Client: The target is a DsrE family protein from the Terrabacteria group, possibly a single domain of it: MASKVFALVSSGDREAALEVGLVYPLNAAKKGWMDEVKVIFFGPSERVAANDVEVQGRVKELLEAGVEVLACKWCADRMGITGKLEAAGIKVVYVGSIISDLLKEGWASLTF

The starting minibinder is: SNDEYAVFSEAEIEYMADAYEESKDDNLDGFMEAMYQSFFGGIQRLGVSADNVAKQMDARHEMMDEVFDNDLSKKEVKALLEELVAKFAEIMS

Folding the sequences together gives this model.
């Protein structure tokens, strides 16, 4: 039974992120539903995280709750938004090896 | 068909090709969203090993680079997606 979870947030719909994709990880961390929680933005969601101040506010709440927040560097570089993501406290990295390591460690994955 | 053992089903390949055509004159966000949801859905459904996921992500990025670096037709993107599925299957074999 997995006790750790990472959320893959890909939708370009800000409402999907604000109402679901970032809400579950925040509650899971704050309420202790899972022992460890991470969020990974990739694709169109990175554009939302780079430009939407309300989404950025939720990212700050996640960081304050001890949730590591990552974004796909491949996507971010092509979109030209790496600086904006980093300014919001998001670690912009190549996420392939990180996702593999999390899976090898038995983490549950959720895709939003 | 081999859909239950392929990371992308035939229906998903058609959907991604349609999303490409619909989003190519904008920023390809529709294509990217369709691709990532199909990819992560497929690796989860098949229980792809962590090592194979990493190799499949590399292959996916190579195909994505070709799509982003060129002005391709829908038919050409569909052919690349079919080639990518074959690479995914080879990685898992």
């Amino acid at each position: 039974m997995a006790s750790k979870v990472f959320a893959l947030v890909s939708s370009g719909d800000r409402e999907a992120a604000l109402e679901v994709g970032l809400v579950y990880p925040l509650n899971a961390a704050k309420k202790g539903w899972m022992d460890e929680v991470k969020v990974i933005f990739f694709g169109p969601s990175e554009r939302v995280a780079a430009n939407d101040v309300e989404v950025q506010g939720r990212v700050k709440e996640l960081l304050e709750a001890g949730v590591e927040v990552l974004a796909c560097k491949w996507c971010a570089d092509r979109m030209g938004i790496t600086g904006k993501l980093e300014a919001a406290g998001i670690k912009v990295v190549y996420v392939g090896s990180i996702i593999s390591d999390l899976l090898k460690e038995g983490w549950a994955s959720l895709t939003f | 068909s081999n859909d239950e053992y392929a990371v992308f089903s035939e229906a998903e390949i058609e959907y991604m090709a349609d999303a490409y055509e619909e989003s190519k004159d904008d920023n390809l966000d529709g294509f990217m969203e369709a691709m990532y949801q199909s990819f992560f859905g497929g690796i989860q459904r098949l229980g792809v090993s962590a090592d194979n996921v990493a190799k499949q992500m590399d292959a996916r990025h190579e195909m994505m680079d070709e799509v982003f670096d060129n002005d391709l037709s829908k038919k050409e993107v569909k052919a690349l997606l079919e080639e990518l599925v074959a690479k995914f299957a080879e990685i898992m074999s």

What does the site look like?

Consultant: The binder's second helix lays Tyr36 and Phe40 on a largely hydrophobic patch around target Phe42, while binder Glu33 hydrogen-bonds to target Ser11 and binder Asp29 pairs with target Arg47. The following loop meets target Ser100 and Lys104, and the third helix runs from target Ile99 to Trp74 and Arg78. All structures and binding changes here come from a predictive model's assessment of each variant, not from measurement.

Client: What happens when binder Ala54 goes to Gly? It sits in the third helix and just grazes target Ser100.

Consultant: Predicted binding is essentially unchanged. Gly54 grazes Ser100 too, so the methyl group seems to matter little here. The starting design remains the running best.

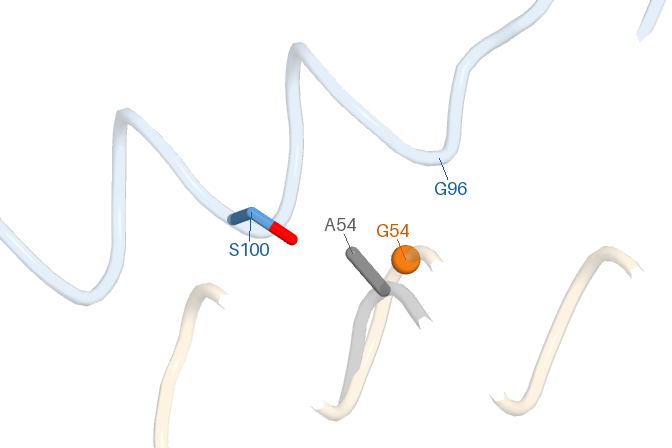
Binder Ala54 to Gly near target Gly96 and Ser100, with the old side chain gray, the new one orange and target residues blue. Each close-up shows one of several predicted models, with close polar atoms joined by dashes; a bond that most other predictions lack is treated as absent in the text.

Client: And Glu33 to Lys, where the glutamate rests against target Ser11 and hydrogen-bonds to it?

Consultant: That is predicted to diminish binding, and is dropped. The model cannot place the binder reliably, so the new contacts are unknown. Plausibly the serine hydroxyl needs a hydrogen-bond acceptor, which lysine's side chain lacks.

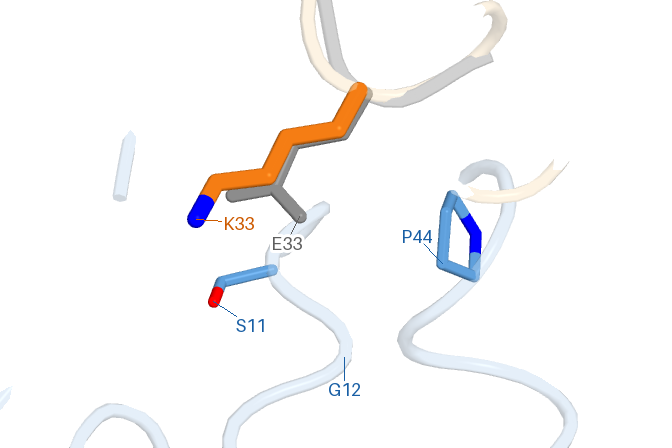
Binder Glu33 to Lys beside target Ser11, Gly12 and Pro44.

Client: Binder Phe68, in the third helix, lies against target Trp74 and Arg78. What about Phe68 to Leu?

Consultant: It performs about equally in silico, so Phe68 stays. Leucine touches both residues, and binder Gln44 gains a hydrogen bond to target Ser109. A hydrophobic side chain without a ring apparently suffices.

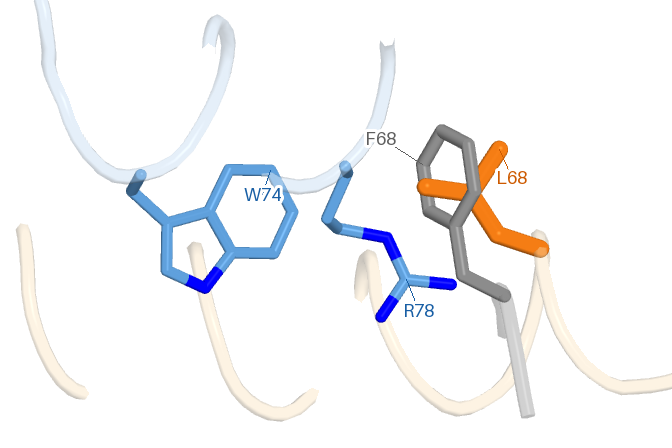
Binder Phe68 to Leu beside target Trp74 and Arg78.

Client: Suppose Met64 to Leu comes with Asp69 to Glu. In that same helix, the methionine touches target Trp74 and the aspartate forms a salt bridge with target Arg78.

Consultant: The pair is computed to be neutral and is not kept. Leu64 still meets Trp74, but Glu69 loses the bridge. Binder Met32 leaves target Met79, while binder Gln37 and Arg60 reach the target's Phe112 backbone and Phe42, respectively. Gains and losses may cancel.

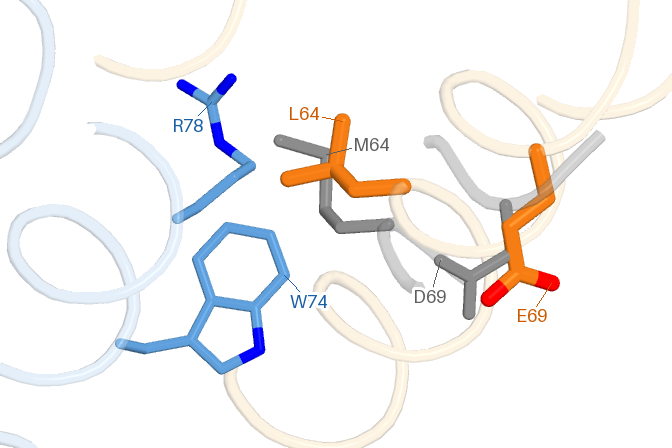
Binder Met64 to Leu and Asp69 to Glu near target Trp74 and Arg78.

Client: What about Ala54 to Gly together with Arg60 to Gln? The alanine only brushes target Ser100, and the arginine, also in the third helix, has no consistent target partner.

Consultant: The modelled interface improves greatly, and this becomes the running best. Gly54 makes a backbone hydrogen bond to Ser100, though binder Ala50 stops packing there. Binder Glu33 adds contact with target Pro44 and a hydrogen bond to the Gly12 backbone, and binder Gln37 bonds to the target's Phe112 backbone.

Gly54 alone is neutral, so Gln60 matters, at least in its company, despite making no lasting target contact. Perhaps the pair lets the helices settle closer to the target.

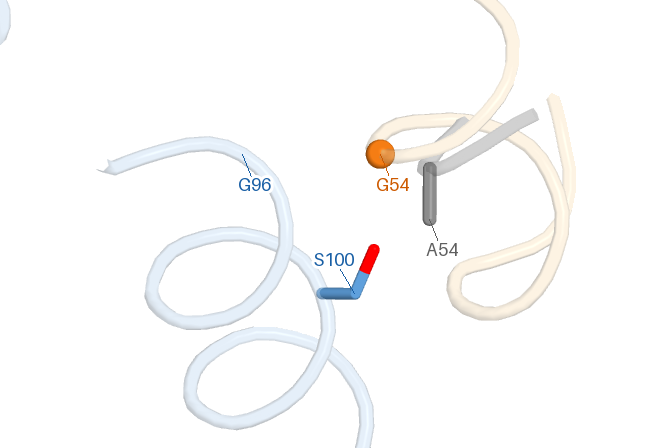
Binder Ala54 to Gly beside target Gly96 and Ser100.

Client: From there, how do Phe40 to Tyr and Ala50 to Met fare? The ring contacts target Leu8, Phe42, Ile99 and Thr111. The loop alanine touches target Leu103 and Lys104 and has a backbone hydrogen bond to Ser100.

Consultant: The design underperforms in silico and is set aside. Tyr40 loses Ile99, and Met50 holds no stable contact. Binder Gln44 and Val53 find new partners, but the salt bridge from binder Asp51 to Lys104 disappears. A hydroxyl may suit the greasy patch poorly, or methionine may crowd the loop.

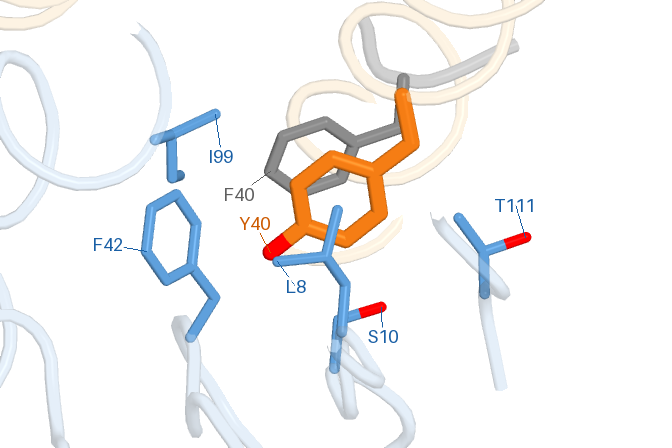
Binder Phe40 to Tyr among target Leu8, Phe42, Ile99 and Thr111.

Client: What of Glu33 to Lys with His61 to Arg? The glutamate now engages target Ser11, Gly12 and Pro44, and the third-helix histidine leans on target Trp74.

Consultant: This design is far less likely to bind, by the model, and yields no trustworthy arrangement to inspect. Lys33 is already unfavorable by itself in the starting design, so it probably contributes. The role of Arg61 is unclear.

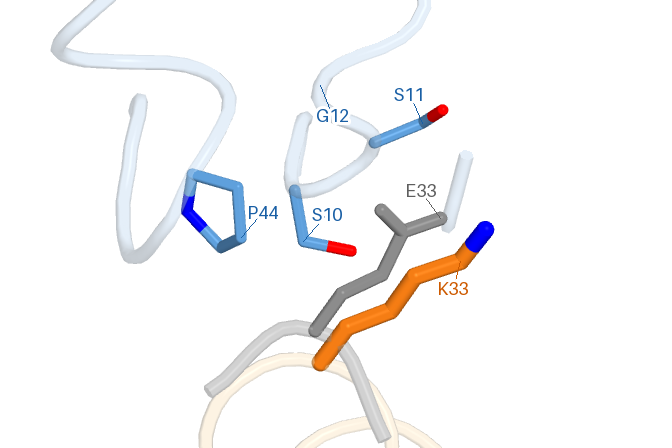
Binder Glu33 to Lys near target Ser10, Ser11, Gly12 and Pro44.

Client: And Glu33 to Arg with Asp69 to Thr? The first acid hydrogen-bonds to target Ser11 and Gly12, and the second pairs with target Arg78.

Consultant: The modelled interface deteriorates sharply, so both acids stay. Arg33 retains only target Pro44, Thr69 has no regular partner, and binder Gln37 loses its hydrogen bonds to target Ser10 and Phe112. Arginine, like lysine, cannot act as an acceptor, which may unravel this polar cluster, although the lost salt bridge could add to the cost.

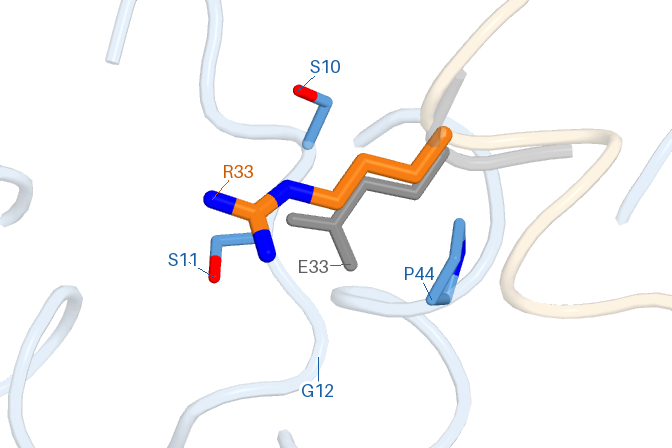
Binder Glu33 to Arg near target Ser10, Ser11, Gly12 and Pro44.

Client: Consider Gln37 to Thr and Phe40 to Leu, both in the second helix. The glutamine bonds to target Ser10 and the Phe112 backbone, and the ring covers target Leu8, Phe42, Ile99 and Thr111.

Consultant: Together they are computed to be strongly unfavorable. Thr37 scarcely reaches Ser10, Leu40 keeps only Leu8 and Phe42, and binder Glu33 loses its bond to target Ser11. Both replacements look too short, but this design cannot divide the blame.

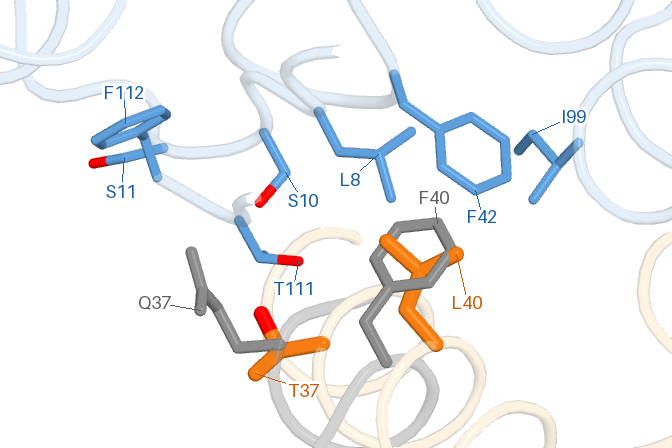
Binder Gln37 to Thr and Phe40 to Leu with target Leu8, Ser10, Phe42, Ile99 and Phe112.

Client: What does Ala50 to Gly do? That alanine sits against target Leu103 and Lys104, with its backbone hydrogen bond to Ser100.

Consultant: It is predicted to boost binding, and Gly50 joins the running best. The hydrogen bond survives while the packing goes, so contacts alone do not explain the gain. Glycine allows more backbone conformations and may let the loop hold that bond with less strain.

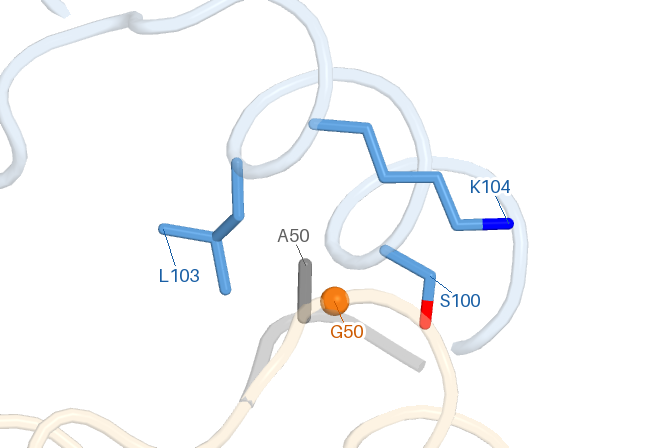
Binder Ala50 to Gly beside target Ser100, Leu103 and Lys104.

Client: How about Phe40 to Met, replacing the ring that meets target Leu8, Phe42, Ile99 and Thr111?

Consultant: By the model, the design is less likely to bind, so Phe40 stays. Methionine reaches Leu8 and Phe42 but misses Ile99 and Thr111. Though hydrophobic, its thin, flexible chain probably cannot cover the patch as a broad ring does.

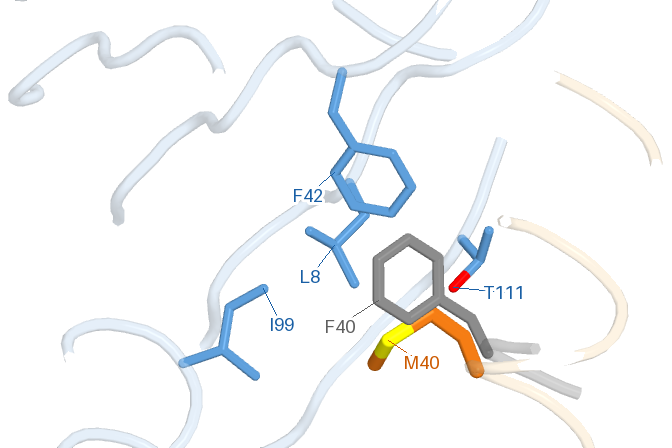
Binder Phe40 to Met among target Leu8, Phe42, Ile99 and Thr111.

Client: And Phe40 to Leu by itself, starting from those same contacts?

Consultant: It underperforms badly in silico. Leucine touches target Leu8, Phe42 and Thr111 but not Ile99, which binder Met57 also loses. Binder Asp51 stops packing against target Lys104 as well. Tyrosine, methionine and leucine all give up Ile99, suggesting that reaching it is part of phenylalanine's advantage.

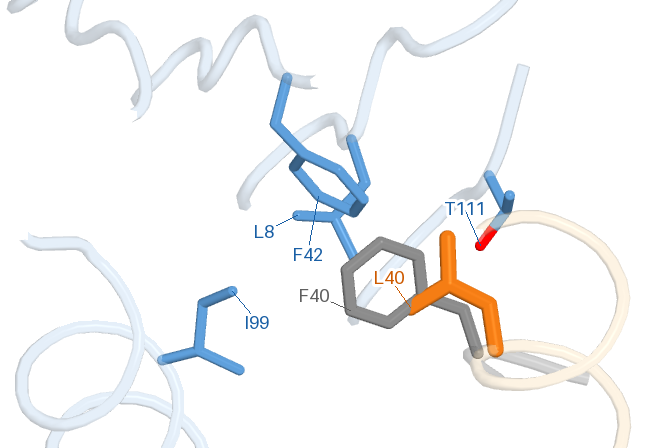
Binder Phe40 to Leu among target Leu8, Phe42, Ile99 and Thr111.

Client: What about Met32 to Val with Met57 to Leu? Met32, in the second helix, touches target Pro44 and Met79. Met57, in the third, spans target Phe42, Gly96 and Ile99.

Consultant: These mutations are predicted to diminish binding greatly, and neither is kept. Val32 holds only Pro44, and Leu57 only Phe42. Uncovering Gly96 and Ile99 is a plausible cause, but valine is also small and a poor helix former, so either could be responsible.

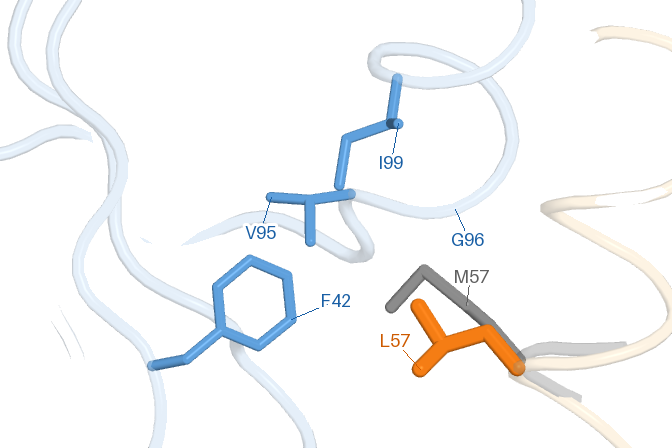
Binder Met57 to Leu near target Phe42, Val95, Gly96 and Ile99.

Client: Take Glu33 to Gln with Gly50 to Glu. The glutamate bonds to target Ser11 and Gly12 and touches Pro44, while the glycine has just its backbone bond to target Ser100.

Consultant: The modelled interface deteriorates markedly. Gln33 keeps the packing and the Gly12 bond but loses the Ser11 bond, and binder Gln37 loses its bond to target Ser10. Glu50 retains Ser100 and touches target Leu103 and Lys104, as alanine does. The serine loop may prefer a charged acceptor, and the binder's loop may prefer no side chain; the effects cannot be separated here.

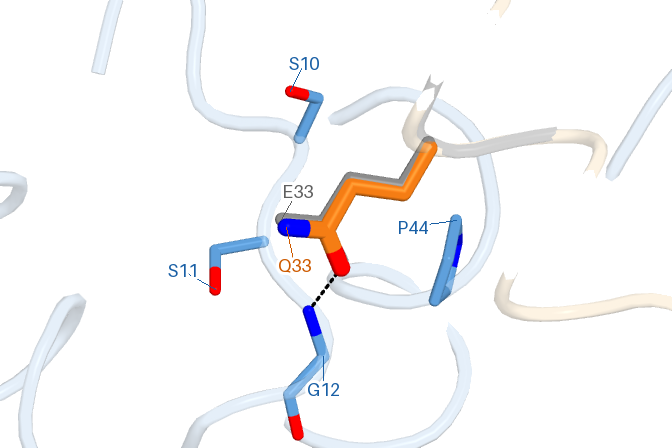
Binder Glu33 to Gln beside target Ser10, Ser11, Gly12 and Pro44.

Client: Binder Ala89, in the fourth helix, makes no sustained contact with the target. What does Ala89 to Asp do?

Consultant: Computed binding stays level, and the running best keeps alanine. Aspartate has no target partner either, presumably lying too far away for its charge to matter.

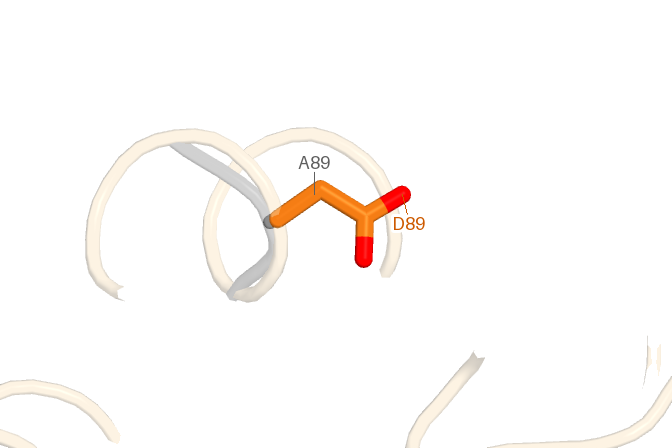
Binder Ala89 to Asp, with no target residue close enough to draw.

Client: And Tyr36 to Phe with Gln37 to Glu? The tyrosine lies on target Phe42, Gly43 and Cys75, and the glutamine bonds to target Ser10 and the Phe112 backbone.

Consultant: That combination is computed to be highly unfavorable and is dropped. Phe36 preserves the ring's contacts, but Glu37 disengages. Among other shifts, binder Glu33 loses target Gly12 and binder Phe40 loses target Thr111. Glutamate lacks the amide's hydrogen-bond donor and may repel nearby Glu33, making it the likelier cause, though a role for the tyrosine hydroxyl is not excluded.

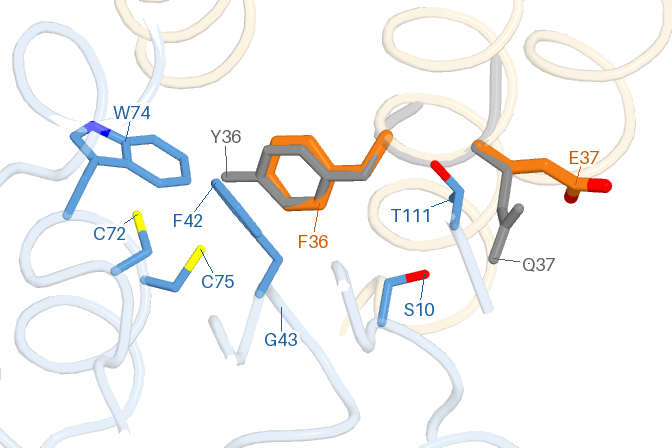
Binder Tyr36 to Phe and Gln37 to Glu near target Ser10, Phe42, Gly43 and Cys75.

Client: What about Tyr5 to Asn with Met32 to Leu? The tyrosine is in a loop with no regular target contact, and the methionine touches target Pro44 and Met79.

Consultant: This design outperforms the running best in silico and takes its place. Leu32 keeps Pro44 and trades Met79 for target Trp74, while Asn5 has no target partner. Leucine is longer than valine and better suited to a helix, so it may fit this spot well, but neither mutation appears alone to settle the credit.

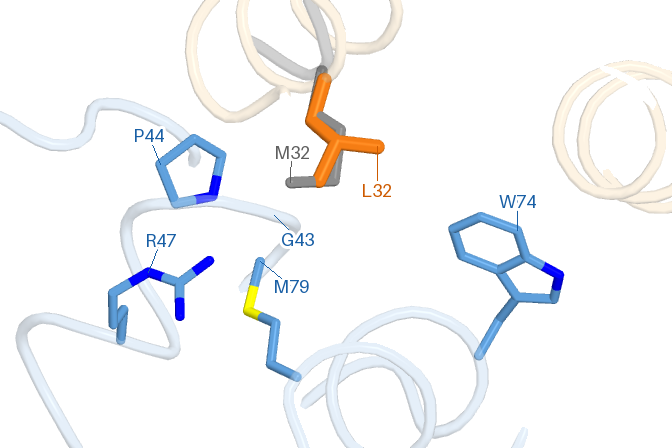
Binder Met32 to Leu near target Pro44, Trp74 and Met79.

Client: Which design comes out best overall?

Consultant: The one carrying Tyr5 to Asn, Met32 to Leu, Ala50 to Gly, Ala54 to Gly and Arg60 to Gln, which the model finds far more likely to bind than the start: SNDENAVFSEAEIEYMADAYEESKDDNLDGFLEAMYQSFFGGIQRLGVSGDNVGKQMDAQHEMMDEVFDNDLSKKEVKALLEELVAKFAEIMS

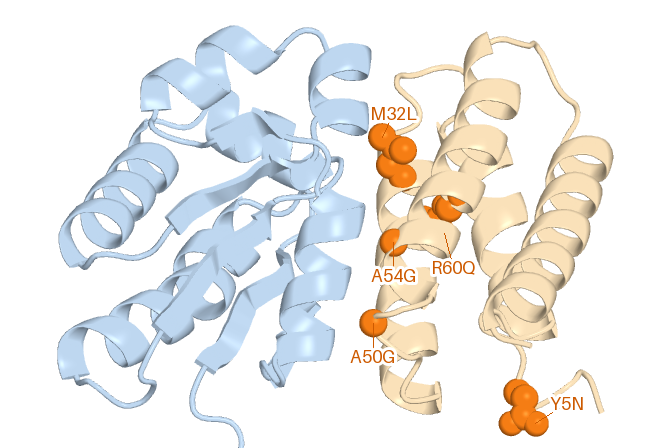
The final complex, with the target pale blue, the binder pale orange and side chains that differ from the start as orange spheres.

Client: So what does this target want from a binder?

Consultant: The predictions favor a well-covered hydrophobic center. Binder position 40 does best as phenylalanine, spanning target Leu8, Phe42, Ile99 and Thr111, with binder Tyr36 and Met57 alongside, although those two are only changed in paired mutations. Next to this, they favor glutamate at binder 33 for target Ser11 and Gly12, and probably glutamine at 37 for target Ser10 and Phe112.

Near target Ser100, the favored binder uses backbone hydrogen bonds from Gly50 and Gly54, the latter accompanied by Gln60. Binder Leu32, His61, Met64, Asp65 and Phe68 surround target Trp74, and leucine appears tolerated at 64 and 68. At the rim, binder Asp29 pairs with target Arg47, Asp51 with target Lys104, and Asp65 and Asp69 with target Arg78.

The predictions argue against a positive charge at binder 33 or an aliphatic side chain at 40. Less certainly, because the evidence comes from pairs, they also discourage glutamine at 33, tyrosine at 40, a short or acidic residue at 37, bulk at 50 and a shorter reach at 57.